Antibody Fv variants against a cupin domain-containing protein

The target was a cupin domain-containing protein from Alphaproteobacteria.

Target sequence: MSDPFKNRTPSLNGPATDLSPVTPSDTTDLETVAVALYIEGAGTLSLETQKNETRTVAVGDFAILPVGVRRVNATGTTATGIHAFIVG

Starting Fv (heavy chain H: and light chain L:, each numbered sequentially; target residues carry no prefix): VH: QVQLVQSGAEVKKPGASVKVSCKASGYTSNVFVFNWVRQATGQGLEWMGWILRLFGMTGYAQKFQGRVTMTRNTSISTAYMELSSLRSEDTAVYYCARQDFGIFARPFQYWGQGTTVTVSS VL: QSVLTQPPSVSAAPGQKVTISCSGSSSSFESYKISWYQQLPGTAPKLLIYDNNKRASGIPDRFSGSKSGTSATLGITGLQTGDEADYYCGTGVSLVVKSSVFGGGTKLTVL

Predicted starting complex, target first:
Amino acid sequence: MSDPFKNRTPSLNGPATDLSPVTPSDTTDLETVAVALYIEGAGTLSLETQKNETRTVAVGDFAILPVGVRRVNATGTTATGIHAFIVG
Amino acid sequence: QVQLVQSGAEVKKPGASVKVSCKASGYTSNVFVFNWVRQATGQGLEWMGWILRLFGMTGYAQKFQGRVTMTRNTSISTAYMELSSLRSEDTAVYYCARQDFGIFARPFQYWGQGTTVTVSS
Amino acid sequence: QSVLTQPPSVSAAPGQKVTISCSGSSSSFESYKISWYQQLPGTAPKLLIYDNNKRASGIPDRFSGSKSGTSATLGITGLQTGDEADYYCGTGVSLVVKSSVFGGGTKLTVL
Repeated sequence: MSDPFKNRTPSLNGPATDLSPVTPSDTTDLETVAVALYIEGAGTLSLETQKNETRTVAVGDFAILPVGVRRVNATGTTATGIHAFIVG
Repeated sequence: QVQLVQSGAEVKKPGASVKVSCKASGYTSNVFVFNWVRQATGQGLEWMGWILRLFGMTGYAQKFQGRVTMTRNTSISTAYMELSSLRSEDTAVYYCARQDFGIFARPFQYWGQGTTVTVSS
Repeated sequence: QSVLTQPPSVSAAPGQKVTISCSGSSSSFESYKISWYQQLPGTAPKLLIYDNNKRASGIPDRFSGSKSGTSATLGITGLQTGDEADYYCGTGVSLVVKSSVFGGGTKLTVL
């Protein structure tokens, strides 16, 4: 039995996913929690995760990081071309 | 090992549609795109578009906007490319190819065997 | 819109060296990562080189790639008759640009 008021799709395709540019900030959270990040330029990322953990991660060029992200911090982030996968 | 297996050859009339499937198998990450590339006899490779397996996002070459639809069914690891309003110029071998992301990123590392589509009156 | 230009054909004798060029007409070509593919007759393409100069797994070191300015080059040394094939340069997919392109292809004849 599905709940029609849940914000989840029962099909394989789900709601449309958007890819939104991220400007790193030490104080401003993403408008919507990202389900993953896409990074075009290699470097480090300083992240506040969906679970309220601060993580520093090294990434290569054209990387997809499938982690729930609430914020990308400016301090500690050298990666470029950062984009958030947004469900919704 | 990663394999891409495509559906069999198709013969279509002008104006019809064709839907080609590509099934991925083997141990792989979930973070990759299926690409579709076609090649008419004696011609070069022509990129048509991609679909991201995980989220179903697509990108289509301008030439095919409005005629191509790419979908996937993640539960059976299969991607589909549907091309409508077929013309004789669409006669070609259609390939699926896979590009991974992350530490194992490789553009078009794995290719399907190809599906011949013949459009004739 | 990006265009990758390759010579339509090249030839050389067995044991010789050949180079195949791939040039871009776009000012953004310098930011591209170029890959190279071999297509033997009747088969699907096979990745040889990625990220301009890195060999794919199992590719012998007589295949090499380089990129400078607006041009990329595939080098093949110690030519063998089995190298007779079509060779394509290409870009990978960027999820942001949502496009990819192949060069027109170069037929290599080993005489």

All structures and binding effects described here were predicted by computation, and none was measured.

1. The first trial made the change L:G92L in CDR-L3, and predicted affinity rose over the starting design. Glycine had made no steady contact with the target, whereas leucine rested against F62, an aromatic residue on a target strand. Covering that ring with a hydrophobic side chain probably outweighed the loss of a contact between L:V96 and E40. This variant became the parent, the design on which further changes were made.

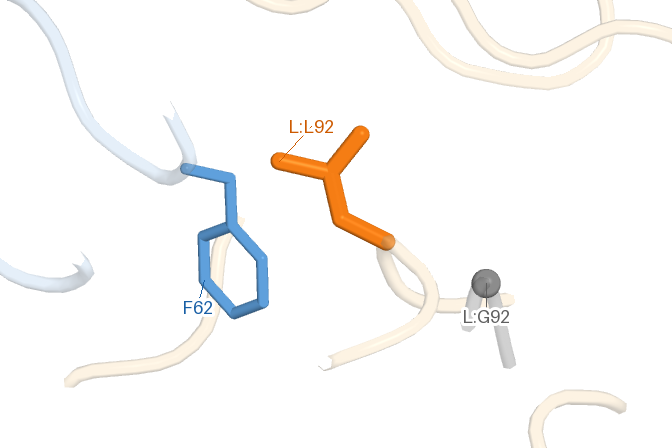
L:G92L beside F62, with the old side chain in gray, the new one in orange and target residues in blue. Dashes in these pictures mark polar contacts in a single prediction; the text follows the consensus of the predictions, so the two can differ.

2. With H:V33S in CDR-H1 and L:V96Y in CDR-L3, the modelled interaction got much stronger. Neither residue at H:33 touched the target steadily. The tyrosine kept valine's contacts with Y38 and H83, reached E40 and hydrogen-bonded to H83. Elsewhere, H:V31 met P66 and H:A105 formed a backbone hydrogen bond with D61, while H:F101 left Y38 and L:S94 lost its bond to E40. A ring with a hydroxyl plausibly suited this partly aromatic, partly polar patch, but neither change was tested alone. Both were carried forward.

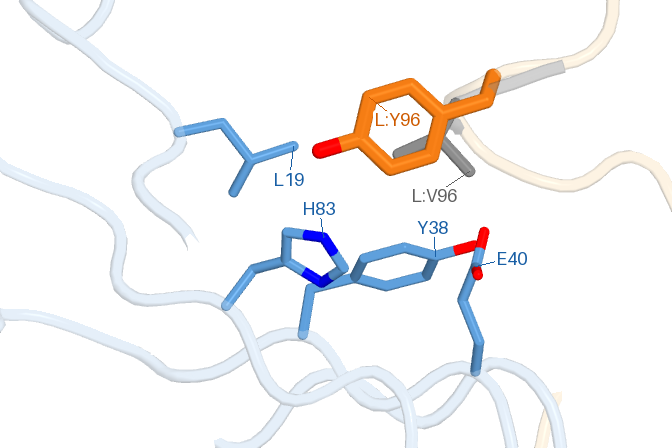
L:V96Y with Y38, E40 and H83, the old binder superimposed on the new pose.

3. H:G102F in CDR-H3 was predicted to be beneficial. Glycine had offered a backbone hydrogen bond to I64. Phenylalanine instead lay against the target loop residues F5 and P66, and the backbone pairing with I64 passed to its neighbours H:F101 and H:I103. The loop apparently gained a hydrophobic anchor while staying paired with the target strand. This design became the new parent.

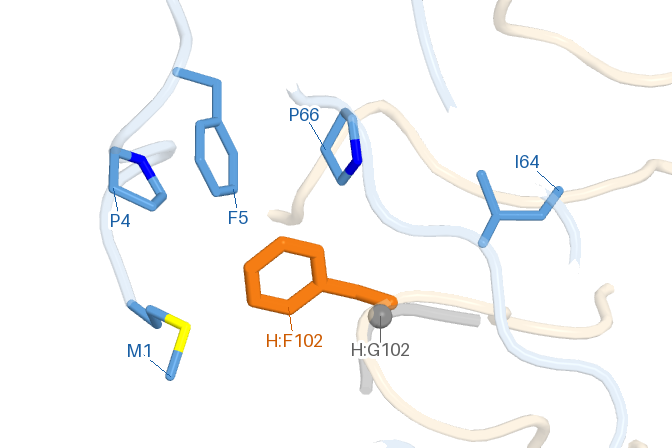
H:G102F with target residues F5, I64 and P66.

4. Predicted affinity fell with L:L95I in CDR-L3. Leucine had leaned on Y38 and hydrogen-bonded to it through the backbone. Isoleucine did both and also reached L19, so the contacts did not explain the decline. Branching next to the backbone may have fitted this loop less comfortably. The parent kept its leucine.

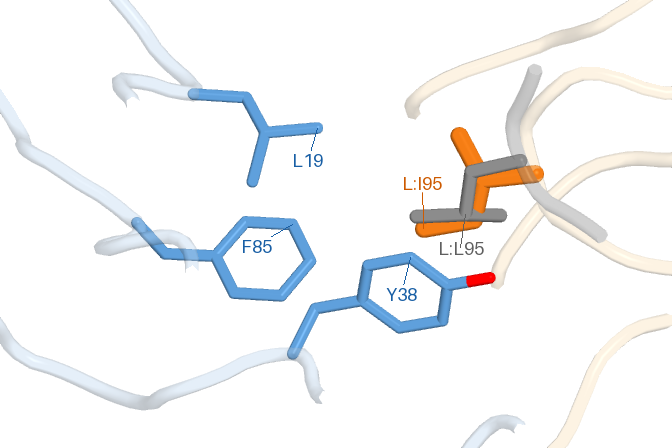
L:L95I among target residues L19, Y38 and F85.

5. H:A105S in CDR-H3 weakened the modelled interaction and was dropped. Like alanine, serine paired with the backbone of D61 and touched F62, and it added a hydrogen bond to the F62 backbone. A hydroxyl must shed water to enter an interface, and the new bond may not have repaid that cost where a methyl group already fitted.

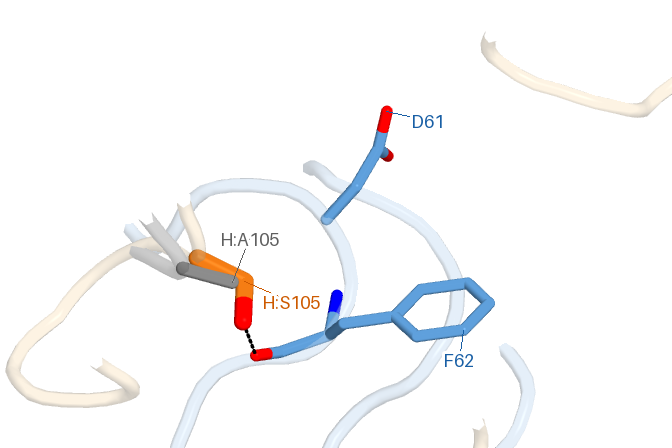
H:A105S next to target residues D61 and F62.

6. The CDR-L3 pair L:L95D and L:Y96Q was predicted to be strongly deleterious. In the parent, both residues lay against Y38, and L:Y96 also engaged E40 and H83. The variant could not be placed reliably on the target, so its contacts were unknown. Losing nonpolar cover for Y38 and adding a negative charge in the vicinity of E40 were both plausible causes. Neither change was kept.

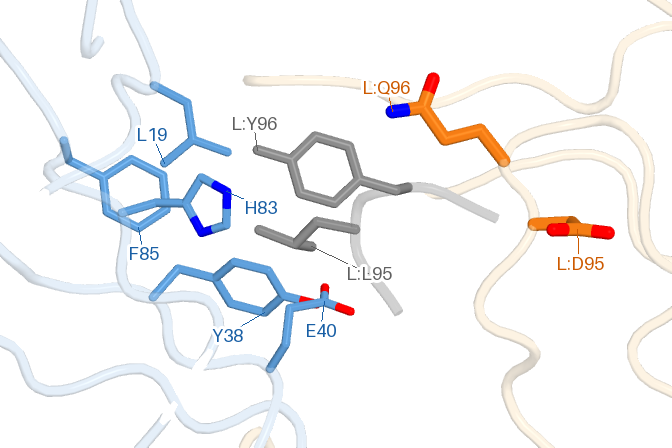
L:L95D and L:Y96Q overlaid on the parent's pose, with Y38, E40 and H83.

7. Combining H:F104V in CDR-H3 with L:S94W in CDR-L3 left predicted affinity about the same. Valine touched G60 as phenylalanine had, and tryptophan touched F62 as serine had, although L:Y96 lost its hydrogen bond to H83. Both positions seemed tolerant of a different size, unless opposing effects cancelled. The parent was retained.

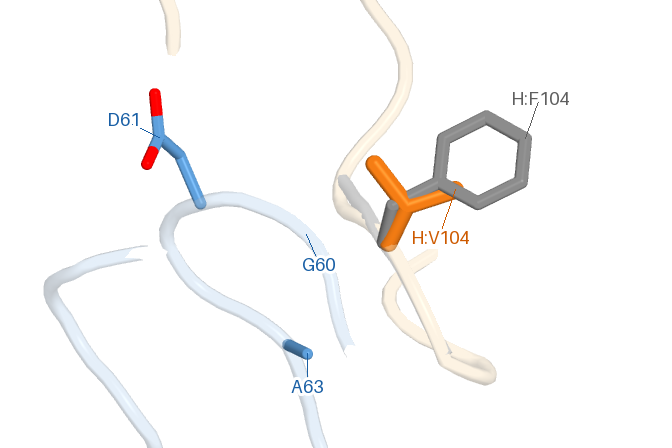
H:F104V near target residues G60, D61 and A63.

8. Predicted affinity fell sharply when H:L52A was made in CDR-H2. Leucine had bridged I64 and F85, hydrophobic residues on the target's strands, and with alanine no dependable binding arrangement emerged. A methyl group was probably too short to fill that space. As the only change in the trial, it marked H:L52 as an important support, and the leucine stayed.

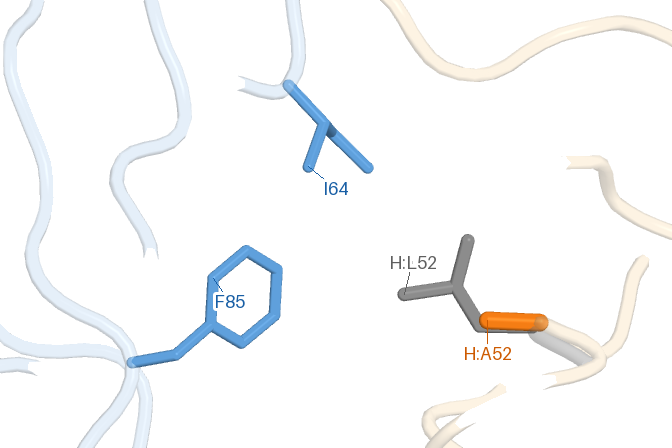
H:L52A placed on the parent's pose beside I64 and F85.

9. Together, H:R53Y in CDR-H2 and H:I103M in CDR-H3 were predicted to be neutral. Position H:53 had no lasting target contact before or after. Methionine preserved isoleucine's backbone hydrogen bonds with G60 and I64 and added contacts with the target's V57 and L65. The lack of a net gain suggested that the backbone mattered more at H:103 than extra side-chain reach. The pair was not adopted.

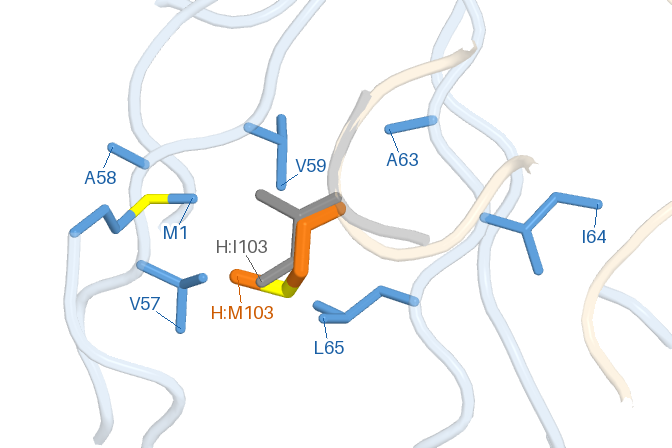
H:I103M with target residues including V57, I64 and L65.

10. The modelled interaction got far weaker with H:F101P in CDR-H3 and L:L92I in CDR-L3. H:F101 had both rested on I64 and paired with its backbone, while L:L92 covered F62. The variant's placement was too uncertain to read contacts from. Proline lacks an amide hydrogen and restricts the backbone, so it could have disrupted the strand pairing, though the isoleucine may have contributed too. The parent stood.

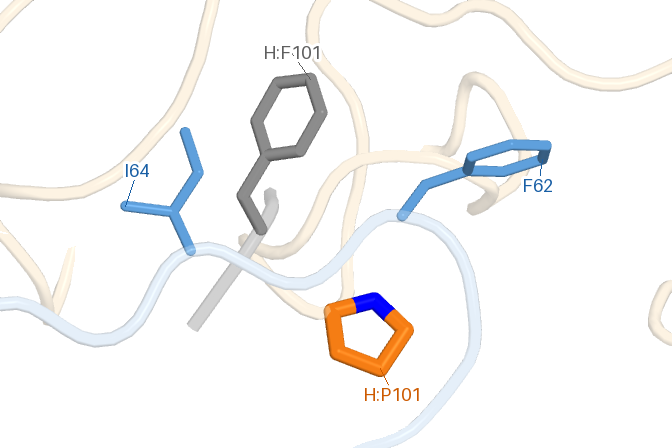
H:F101P superimposed on the parent's pose, with F62 and I64.

11. H:F55S in CDR-H2 caused a large fall in predicted affinity. The phenylalanine ring had occupied a hydrophobic patch formed by L12, A16, V35, A36 and F85. Serine only grazed P15, A16 and F85, and the binder shifted, with H:F101 now meeting F62. A small polar side chain apparently could not hold this side of the interface in place, and the change was discarded.

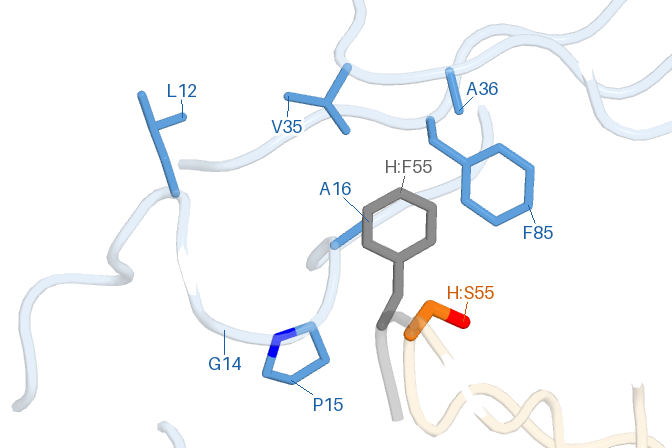
H:F55S with L12, A16, V35, A36 and F85 of the target.

12. This trial joined H:F55N in CDR-H2 to L:S31R in CDR-L1, and the modelled interaction became much weaker. Of the patch that phenylalanine had covered, asparagine reached only A16. Position L:31 made no steady contact with either side chain. Given the result with serine alone at H:55, loss of the ring was the likelier cause, although the arginine's effect was not isolated. Both changes were left behind.

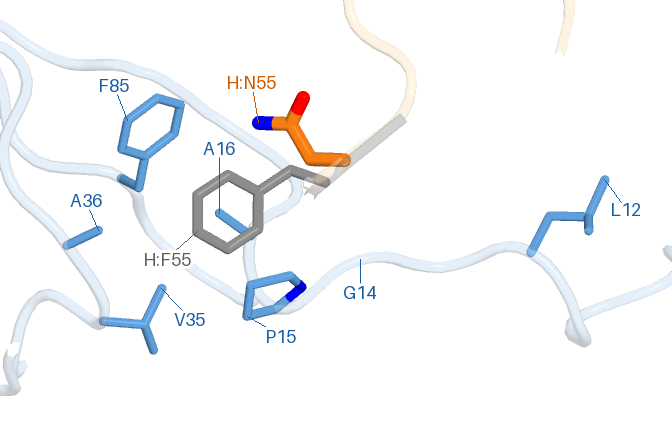
H:F55N with target residues including A16, V35 and F85.

13. L:L92I and L:L95I, both in CDR-L3, were predicted to be deleterious as a pair. The isoleucines kept the leucines' contacts, with F62 at L:92 and with Y38 at L:95, including the backbone hydrogen bond. H:R72 even gained a bond to the backbone of N13, so the contacts offered no clear reason for the loss. L:L95I had already lowered predicted affinity alone, which left the share of L:L92I uncertain. Both leucines remained.

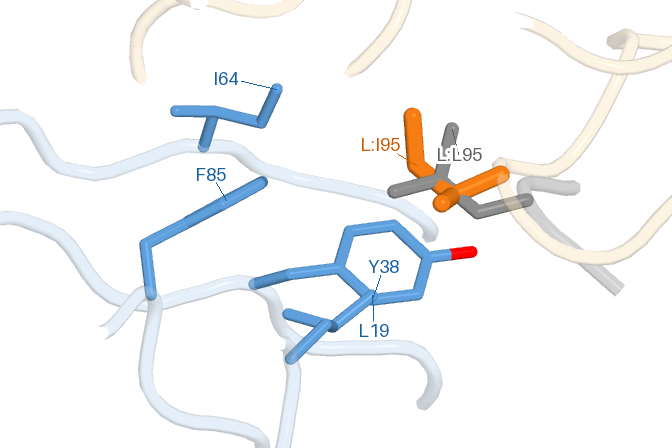
L:L95I surrounded by target residues L19, Y38, I64 and F85.

14. Predicted affinity was essentially unchanged by L:K33R in CDR-L1. Lysine had formed a salt bridge with D61, and arginine formed the same bridge. Either positively charged side chain appeared able to serve opposite this aspartate, and the parent kept its lysine.

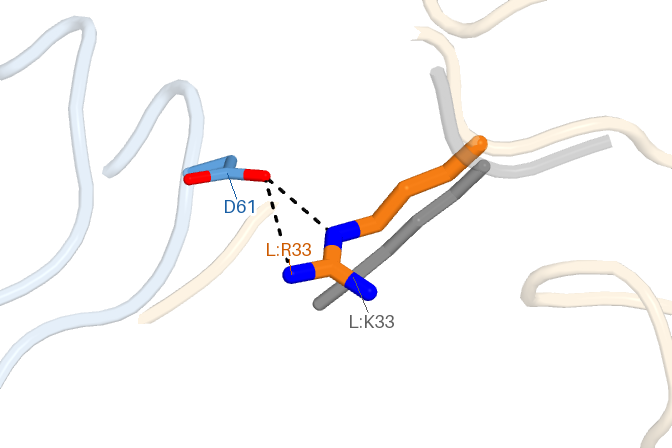
L:K33R opposite target residue D61.

15. The CDR-H3 changes H:I103W and H:A105F lowered predicted affinity steeply. Tryptophan had no stable contact where isoleucine had paired with the backbones of G60 and I64. Phenylalanine still touched F62 but lacked alanine's backbone bond with D61. In the light chain, L:Y96 lost Y38 and its hydrogen bond to H83 while gaining P21, and L:S94 bonded to E40. The added bulk probably pried the loop off the target strand, and neither change was kept.

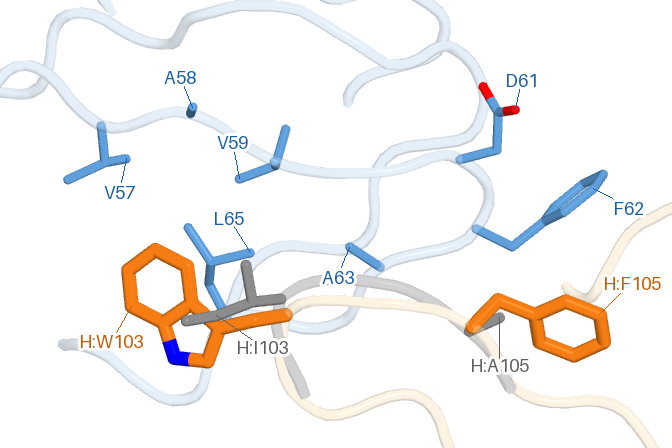
H:I103W and H:A105F with target residues including V57, D61, F62 and L65.

16. On its own, H:A105H was predicted to be highly deleterious. Histidine lay against D61 and hydrogen-bonded to its backbone, but alanine's backbone-to-backbone bond and its contact with F62 were gone. Taken with the serine and phenylalanine variants, this suggested that close pairing with the target needed a small nonpolar residue here. Alanine stayed in the parent.

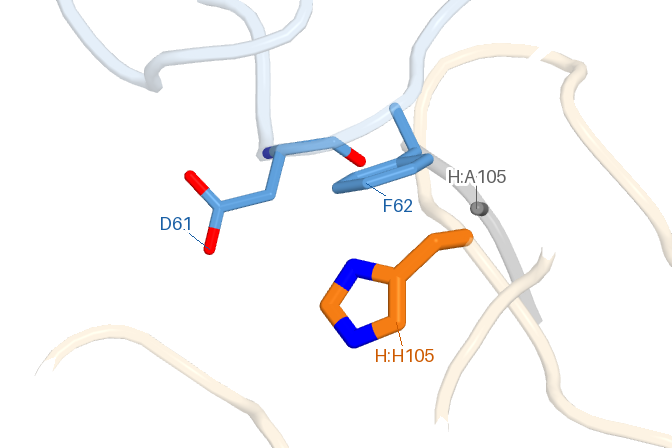
H:A105H alongside D61 and F62 of the target.

17. Making H:F101I and H:F102L in CDR-H3 weakened the modelled interaction greatly. Isoleucine preserved both the backbone bond and the side-chain contact with I64, while leucine held P66 but no longer reached F5. Losing the aromatic contact with F5 was a reasonable explanation, consistent with trial 3, but a poorer fit at H:101 could not be excluded. Both phenylalanines were retained.

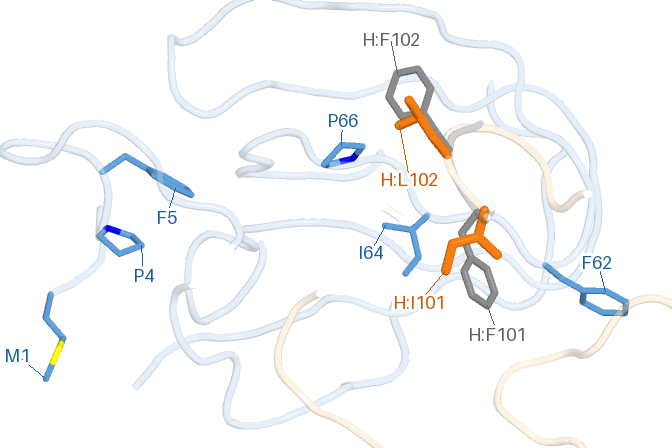
H:F101I and H:F102L with F5, F62, I64 and P66.

18. With L:L92F in CDR-L3, predicted affinity fell a long way. Phenylalanine touched F62 as leucine had, and new contacts appeared between H:F101 and Y38 and between L:K33 and F62. However, the backbone bonds from H:I103 to I64 and from H:A105 to D61 disappeared. The larger ring may have crowded the space around F62 and displaced CDR-H3. The change was not taken up.

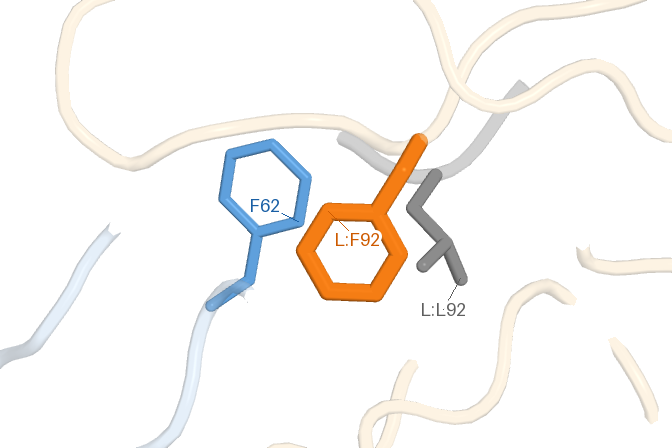
L:L92F next to target residue F62.

The best design overall was the parent established in trial 3, carrying H:V33S, H:G102F, L:G92L and L:V96Y. Its predicted affinity was far above that of the start, and its interface was modelled with confidence.

Final sequence: VH: QVQLVQSGAEVKKPGASVKVSCKASGYTSNVFSFNWVRQATGQGLEWMGWILRLFGMTGYAQKFQGRVTMTRNTSISTAYMELSSLRSEDTAVYYCARQDFFIFARPFQYWGQGTTVTVSS VL: QSVLTQPPSVSAAPGQKVTISCSGSSSSFESYKISWYQQLPGTAPKLLIYDNNKRASGIPDRFSGSKSGTSATLGITGLQTGDEADYYCGTLVSLYVKSSVFGGGTKLTVL

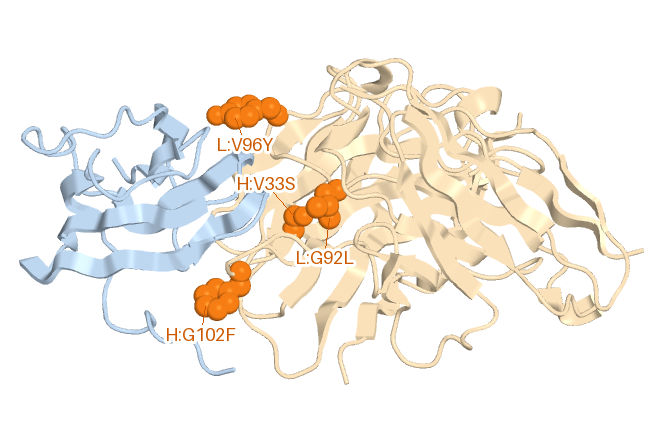
The whole final complex, with the target in pale blue, the binder in pale orange and side chains that differ from the start as orange spheres.

Against this target, the predictions favored a CDR-H3 whose backbone paired with G60, D61 and I64 through H:101, H:103 and H:105, with hydrophobic side chains around it. They favored phenylalanine at H:55 for the patch around V35 and F85, leucine at H:52 between I64 and F85, and phenylalanine at H:102 against F5 and P66. Alanine did best at H:105, and phenylalanine at H:101 looked worth keeping, though it was only replaced alongside other changes.

In the light chain, the predictions favored leucine at L:92 on F62, leucine at L:95 on Y38 and, on evidence from paired changes, tyrosine at L:96 by E40 and H83. Lysine and arginine served equally at L:33 opposite D61, and H:53, H:104 and L:94 appeared more permissive. The changes to avoid were small or polar replacements for the hydrophobic anchors, isoleucine at L:95, an aromatic ring at L:92, and bulk or proline that could disturb the CDR-H3 backbone pairing. Extra contacts elsewhere did not rescue predicted affinity once that pairing was disrupted.